The starting design is an 86-residue minibinder that lays two helices across the strands and loops of its target, a bacterial N-acetylmuramoyl-L-alanine amidase.

Target sequence (possibly a single domain of the enzyme): MMNHSKAVLWTVFGLLGWAFVAPTPSYAGQADVVGVEARKSSDATYRFSVTVSHADTGWDHYADAWQVIGPDGAVLGERILAHPHVNEQPFTRSLSGVGIPNGITSVTVRARDLVHGFGGQEIAIDLPEKIGDVATAP

Starting design: MSLEEFEEKAKIVFEMLYEAIRLEIEDTRERHPDKKVKMTHEELYIFFLEFISYELGINLTEEQKAVAMKVFEENKDRLIALLKQQ

A model of the two together, with the target as the first chain:
Amino acid sequence: MMNHSKAVLWTVFGLLGWAFVAPTPSYAGQADVVGVEARKSSDATYRFSVTVSHADTGWDHYADAWQVIGPDGAVLGERILAHPHVNEQPFTRSLSGVGIPNGITSVTVRARDLVHGFGGQEIAIDLPEKIGDVATAP
Amino acid sequence: MSLEEFEEKAKIVFEMLYEAIRLEIEDTRERHPDKKVKMTHEELYIFFLEFISYELGINLTEEQKAVAMKVFEENKDRLIALLKQQ
């Protein structure tokens, strides 16, 4: 069985190091969706407020969009993120007027960064049923 | 792709940039009412080039950058007006 030292190192592994885990950001490098709020605005339109976490470093590398994805992979809405958010992390941006056909009851939200594209954490959310209702995820 | 086809795609990307900045201004007003979106012309242009490169999946040639500059210059007054209206 591993002794305490080894277990501790593994736990803090961020590689050895302190510094590591922390930074991580860079190894994760990908843009993560960490919160979603969906409000039903009309029979078939929604407002999304999406919280993204990404270690933006500047114009060369930042989260540049998030998308609402239907169950068949269709992009139902896309919010372009216009500039780096180096000091505002995590951050929330919204998009109104997202059209979602009535047969769709759940969607997935994903985020993109300039270097890695998609591939970070995604969140699935069940859509609110009544106009004016709000759902949140996680 | 031809430079003509590139120019048409660059115009589409410019409209995406315009809409993104409009939304950023609205979100800033809602979430941080005492701040304004600040982007210099150079920052807007750099962002435009990065967006084209990403959306098309290419590295821009010098000729393509020149076409992108033309598209940006032809349309930048709309962005300037948008930022001034904050």

All structures here, and every gain or loss in binding, are estimated by computation rather than measured.

The binder's first helix presents Glu24, Asp27 and Glu30 to a basic patch made of target Arg47, Arg79 and Arg93. The following loop and second helix cover target Trp59 and Ile80 and reach target Glu78 and Arg112. Each mutant is built on and compared with the reference, the best design so far, and all substitutions are in the binder.

The first mutant changes aspartate 27 to threonine and arginine 31 to leucine. Asp27 forms a salt bridge with target Arg79 and a hydrogen bond to the backbone of Ser94, while Arg31 rests on target Thr92. The modelled interaction gets much weaker, and the binder has no reliable placement. Losing the salt bridge is a plausible cause, although the substitutions are not separated.

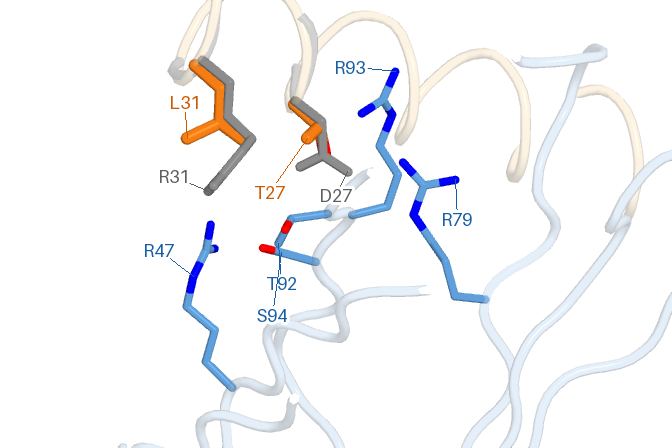
Aspartate 27 to threonine and arginine 31 to leucine, overlaid on the reference pose near target Arg79 and Thr92, with old side chains gray, new ones orange and target residues blue. The close-ups each come from a single predicted structure, whose polar contacts are dashed; some don't hold up in repeat predictions, and the text doesn't count them.

Alanine 10 to serine is paired with arginine 31 to glutamine. Ala10 makes no lasting contact, and Arg31 touches target Thr92. The predicted interaction weakens. The pose becomes uncertain, and the contacts do not show which substitution is responsible.

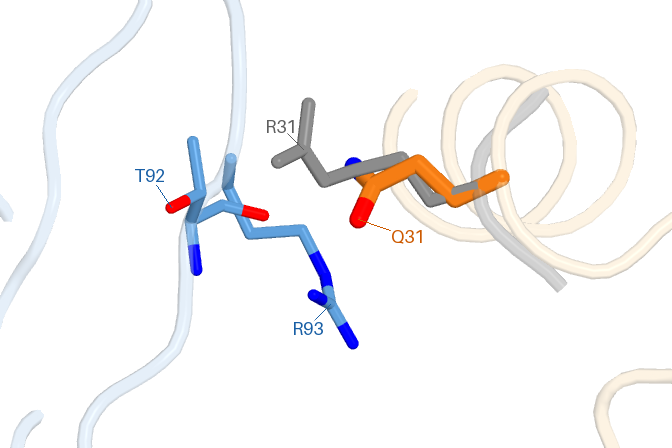
Arginine 31 to glutamine, overlaid on the reference pose beside target Thr92 and Arg93.

Arginine 31 to glutamine, again beside target Thr92, next comes with glutamate 55 to lysine. Glu55 pairs with target Arg112 but lies near the like charge of target Glu78. The modelled interaction gets stronger, and this mutant becomes the reference. Gln31 hydrogen-bonds to the Thr92 backbone, Lys55 forms a salt bridge with Glu78, and binder Ile46 now meets target Trp59. Turning repulsion into attraction probably helps, though neither substitution is tested alone.

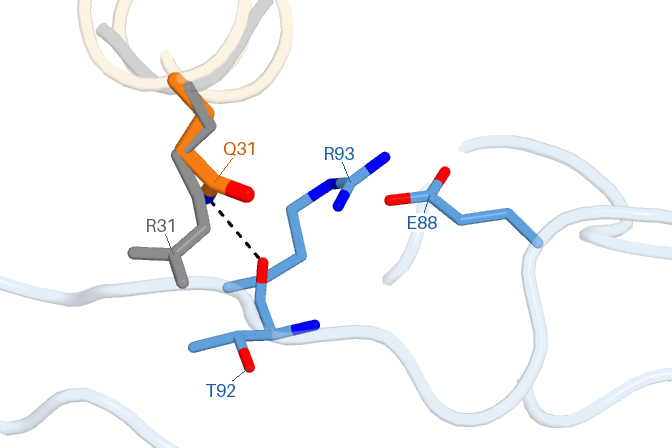
Arginine 31 to glutamine, with target Glu88, Thr92 and Arg93.

Another mutant combines aspartate 27 to tyrosine with tyrosine 54 to glutamate. Asp27 pairs with target Arg79, while Tyr54 hydrogen-bonds to target Glu78 and lies against Arg112. The result is a far weaker modelled interaction, without a dependable pose. Removing an acid from the basic patch and adding one beside Glu78 could each contribute.

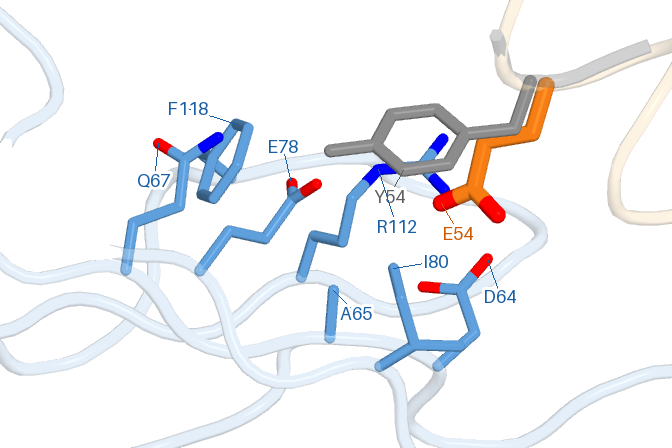
Tyrosine 54 to glutamate, overlaid on the reference pose near target Gln67, Glu78 and Arg112.

Tyrosine 54 to asparagine and lysine 55 to tyrosine together replace both partners of target Glu78. The modelled interaction gets weaker. The binder shifts, leaving Asn54 against target Leu114 and Tyr55 without a steady partner, and binder Phe47 leaves target Ile80. The lost bonds to Glu78 may account for the decline.

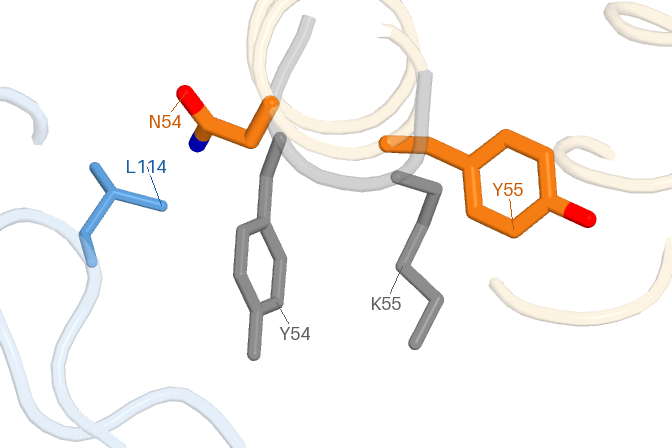
Tyrosine 54 to asparagine and lysine 55 to tyrosine near target Leu114, with the old binder overlaid on the new pose.

Lysine 55 to tyrosine is then made alone, at the residue that pairs with target Glu78. Predicted binding is much weaker, and no clear pose emerges. This suggests that the positive charge matters, but the contacts do not explain why the preceding double mutant suffers less.

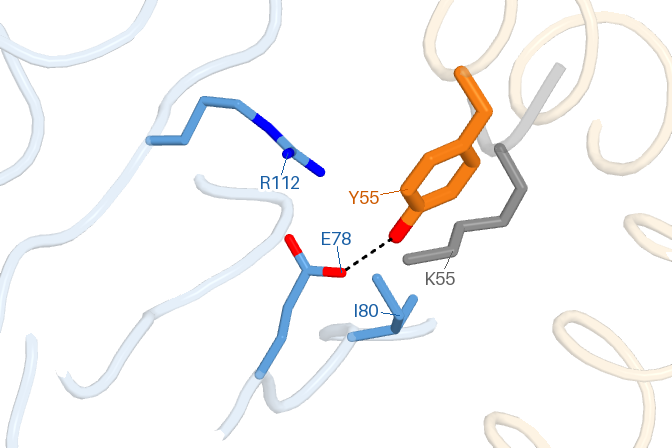
Lysine 55 to tyrosine, with target Glu78, Ile80 and Arg112.

Glutamate 24 to tyrosine changes a residue that bridges target Arg79 and Arg93 and hydrogen-bonds to His83. The modelled interaction weakens sharply. The binder cannot be placed with confidence, probably because a neutral ring cannot hold two arginines as a carboxylate does.

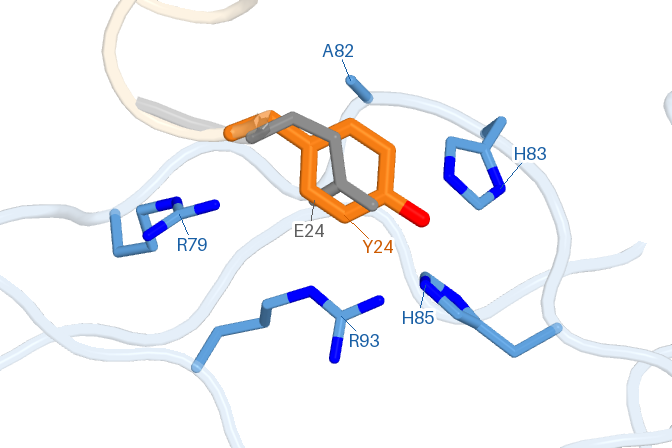
Glutamate 24 to tyrosine, overlaid on the reference pose among target Arg79, His83 and Arg93.

Alanine 20 to methionine comes with aspartate 27 to tryptophan. Ala20 sits against target Ile80, and Asp27 engages target Arg79, Arg93 and Ser94. The computed interaction is far weaker, with no settled pose. Added bulk at either position, or the missing charge at 27, could be responsible.

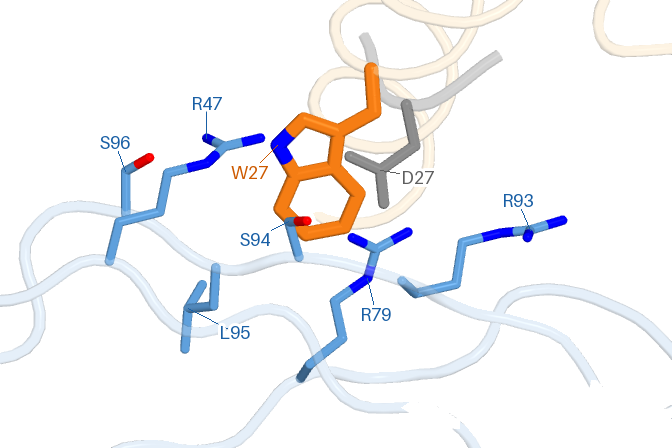
Aspartate 27 to tryptophan, overlaid on the reference pose near target Arg79, Arg93 and Ser94.

Aspartate 27 to proline alters only that partner of target Arg79 and Ser94. The modelled interaction gets much weaker, and the binder's position is unresolved. Proline can supply neither the salt bridge nor the side-chain hydrogen bond, and it may also distort the first helix.

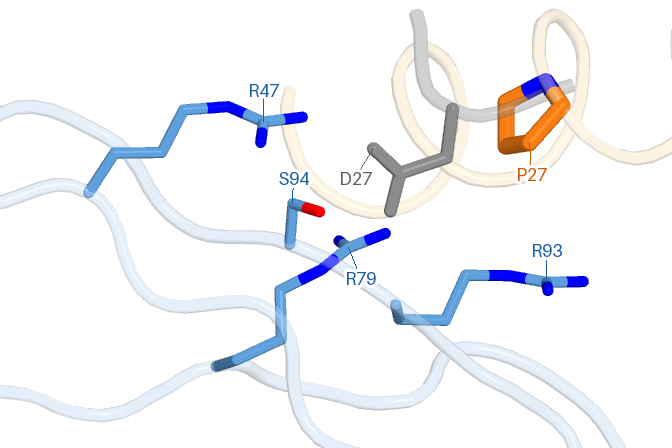
Aspartate 27 to proline, with target Arg47, Arg79, Arg93 and Ser94.

Glutamine 31 to threonine replaces the side chain bonded to the backbone of target Thr92. This mutant has a weaker predicted interaction. Thr31 makes no consistent contact, presumably because it is too short to reach the strand.

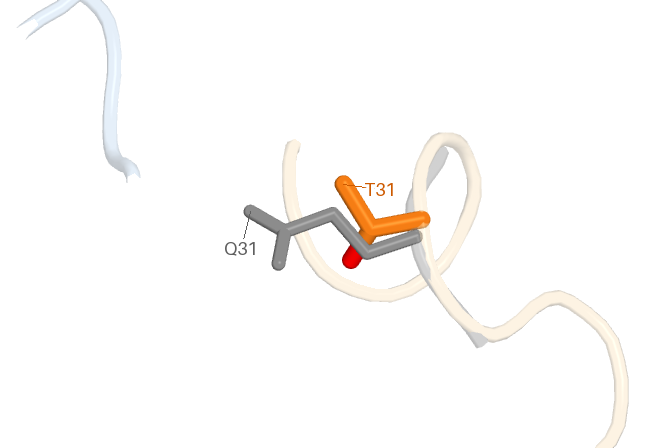
Glutamine 31 to threonine, with the old binder overlaid on the new pose.

Glutamate 43 to valine is combined with lysine 55 to histidine. Glu43 lies against target Trp59, and Lys55 pairs with target Glu78. The modelled interaction weakens greatly, leaving no trustworthy pose. Histidine, being mostly neutral, is likely a poor partner for Glu78, though the valine may contribute too.

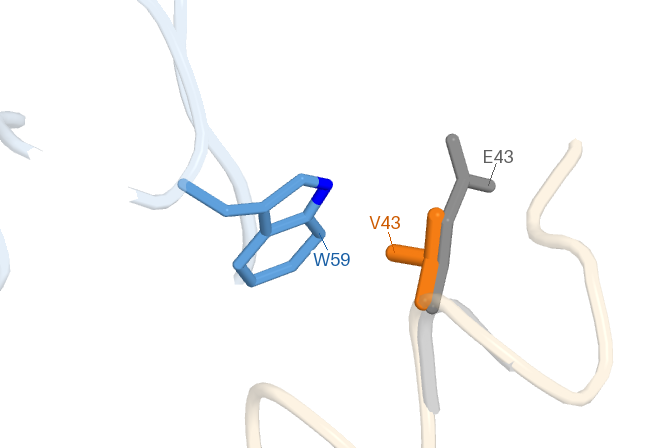
Glutamate 43 to valine, overlaid on the reference pose beside target Trp59.

Phenylalanine 51 to serine replaces a ring that rests on target Ile80. The modelled interaction gets much stronger, and the substitution is carried forward. Ser51 has no steady contact of its own, but binder Glu24, Phe47 and Tyr54 gain packing against target Ala82, Leu81 and Ala65, respectively. The bulky ring may have kept the rest of the interface from seating closely.

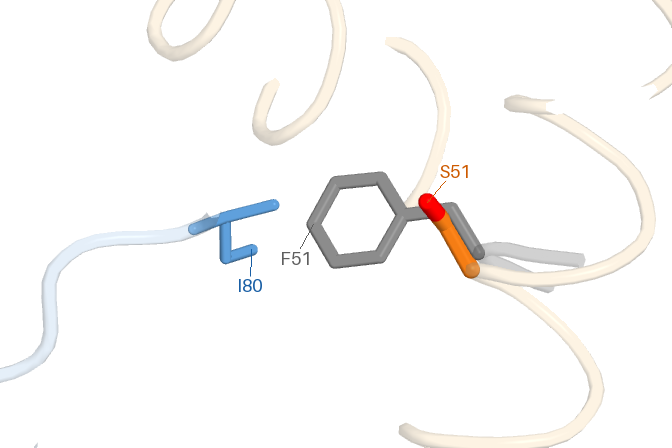
Phenylalanine 51 to serine, with target Ile80.

Glutamate 50 to asparagine changes a residue lying against target Leu114. The predicted interaction strengthens, making this the new reference. Asn50 keeps that contact and adds a hydrogen bond to target Tyr62. A short, neutral amide may suit this spot, where the starting design places a negative charge near target Asp60.

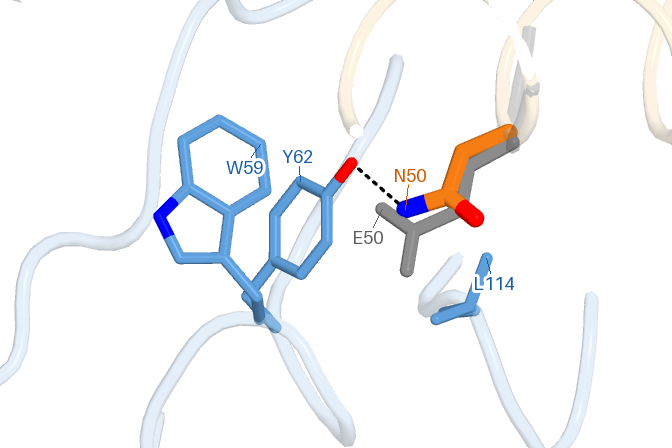
Glutamate 50 to asparagine, with target Trp59, Tyr62 and Leu114.

Glutamate 24 to glutamine revisits the partner of target Arg79, Arg93 and His83. The modelled interaction becomes far weaker, and the pose is no longer well defined. Because glutamine has nearly the same shape, the negative charge appears to be what this position needs.

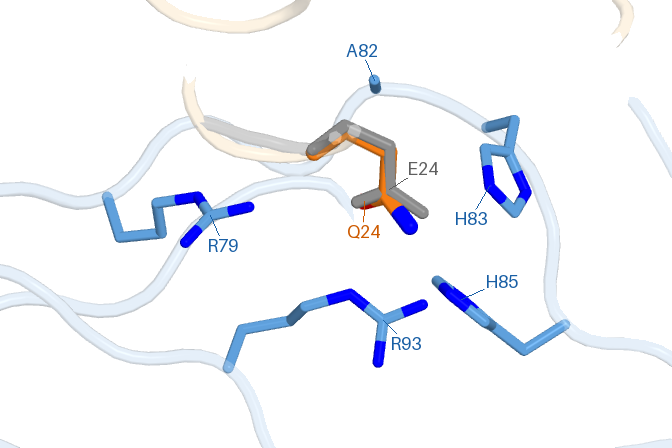
Glutamate 24 to glutamine, overlaid on the reference pose among target Arg79, His83 and Arg93.

Asparagine 50 to phenylalanine replaces the residue contacting target Tyr62 and Leu114. A much weaker modelled interaction results. Phe50 packs against target Trp59 instead, binder Glu43 loses a hydrogen bond to that tryptophan, and binder Lys55 ends up near the like charge of target Arg112. The ring seems to gain its contact by unsettling its neighbours.

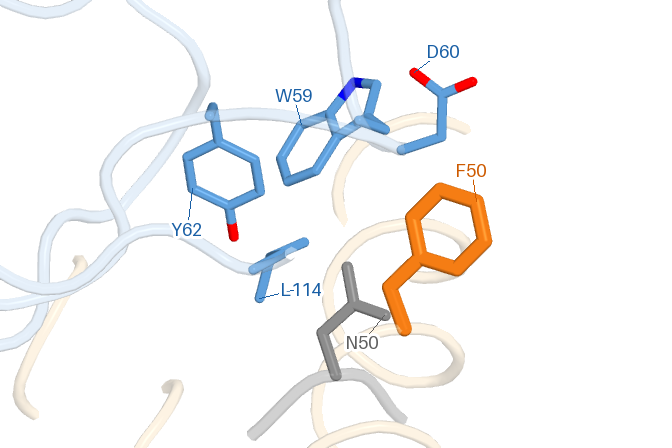
Asparagine 50 to phenylalanine, with target Trp59, Asp60, Tyr62 and Leu114.

Alanine 20 to arginine changes the small side chain that touches target Ile80. The computed interaction gets much weaker. Arg20 retains that contact and hydrogen-bonds to the backbone of target Glu78, but it approaches target Arg79, and binder Glu43 loses its hydrogen bond to target Trp59. Repulsion between the arginines probably outweighs the new bond.

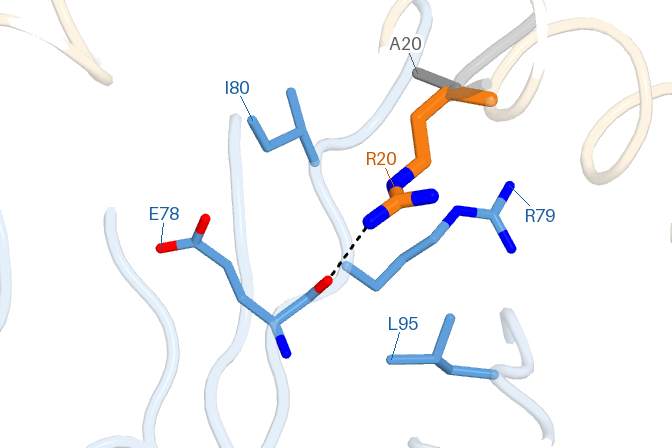
Alanine 20 to arginine, with target Glu78, Arg79, Ile80 and Leu95.

The best design overall carries arginine 31 to glutamine, glutamate 50 to asparagine, phenylalanine 51 to serine and glutamate 55 to lysine. Its modelled interaction is much stronger than that of the starting design, and its interface is confidently predicted.

Final design: MSLEEFEEKAKIVFEMLYEAIRLEIEDTREQHPDKKVKMTHEELYIFFLNSISYKLGINLTEEQKAVAMKVFEENKDRLIALLKQQ

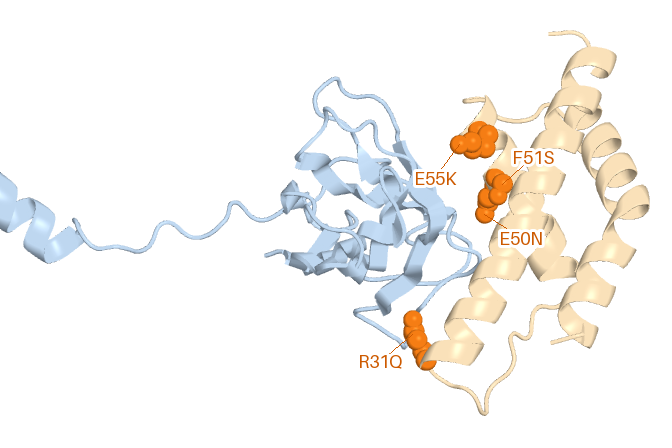
The whole final complex, with the target pale blue, the binder pale orange and the side chains that differ from the start as orange spheres.

Against this target, the predictions favor an acidic first helix, with Glu24 bridging target Arg79 and Arg93 and Asp27 engaging target Arg79 and the Ser94 backbone. Beside these they favor a small alanine at 20 and a glutamine at 31, long enough to reach the backbone of target Thr92. On the second helix they favor a short amide at 50 for target Tyr62, a small residue at 51, and Tyr54 and a positive Lys55 facing target Glu78. Binder Met39, Glu43, Ile46 and Phe47 cover target Trp59, and binder Glu30 pairs with target Arg47, although none of these is varied alone. The predictions disfavor removing the acids at 24 and 27 or the lysine at 55, placing a positive charge at 20, and putting bulky rings at 50 or 51, even when those rings touch the target.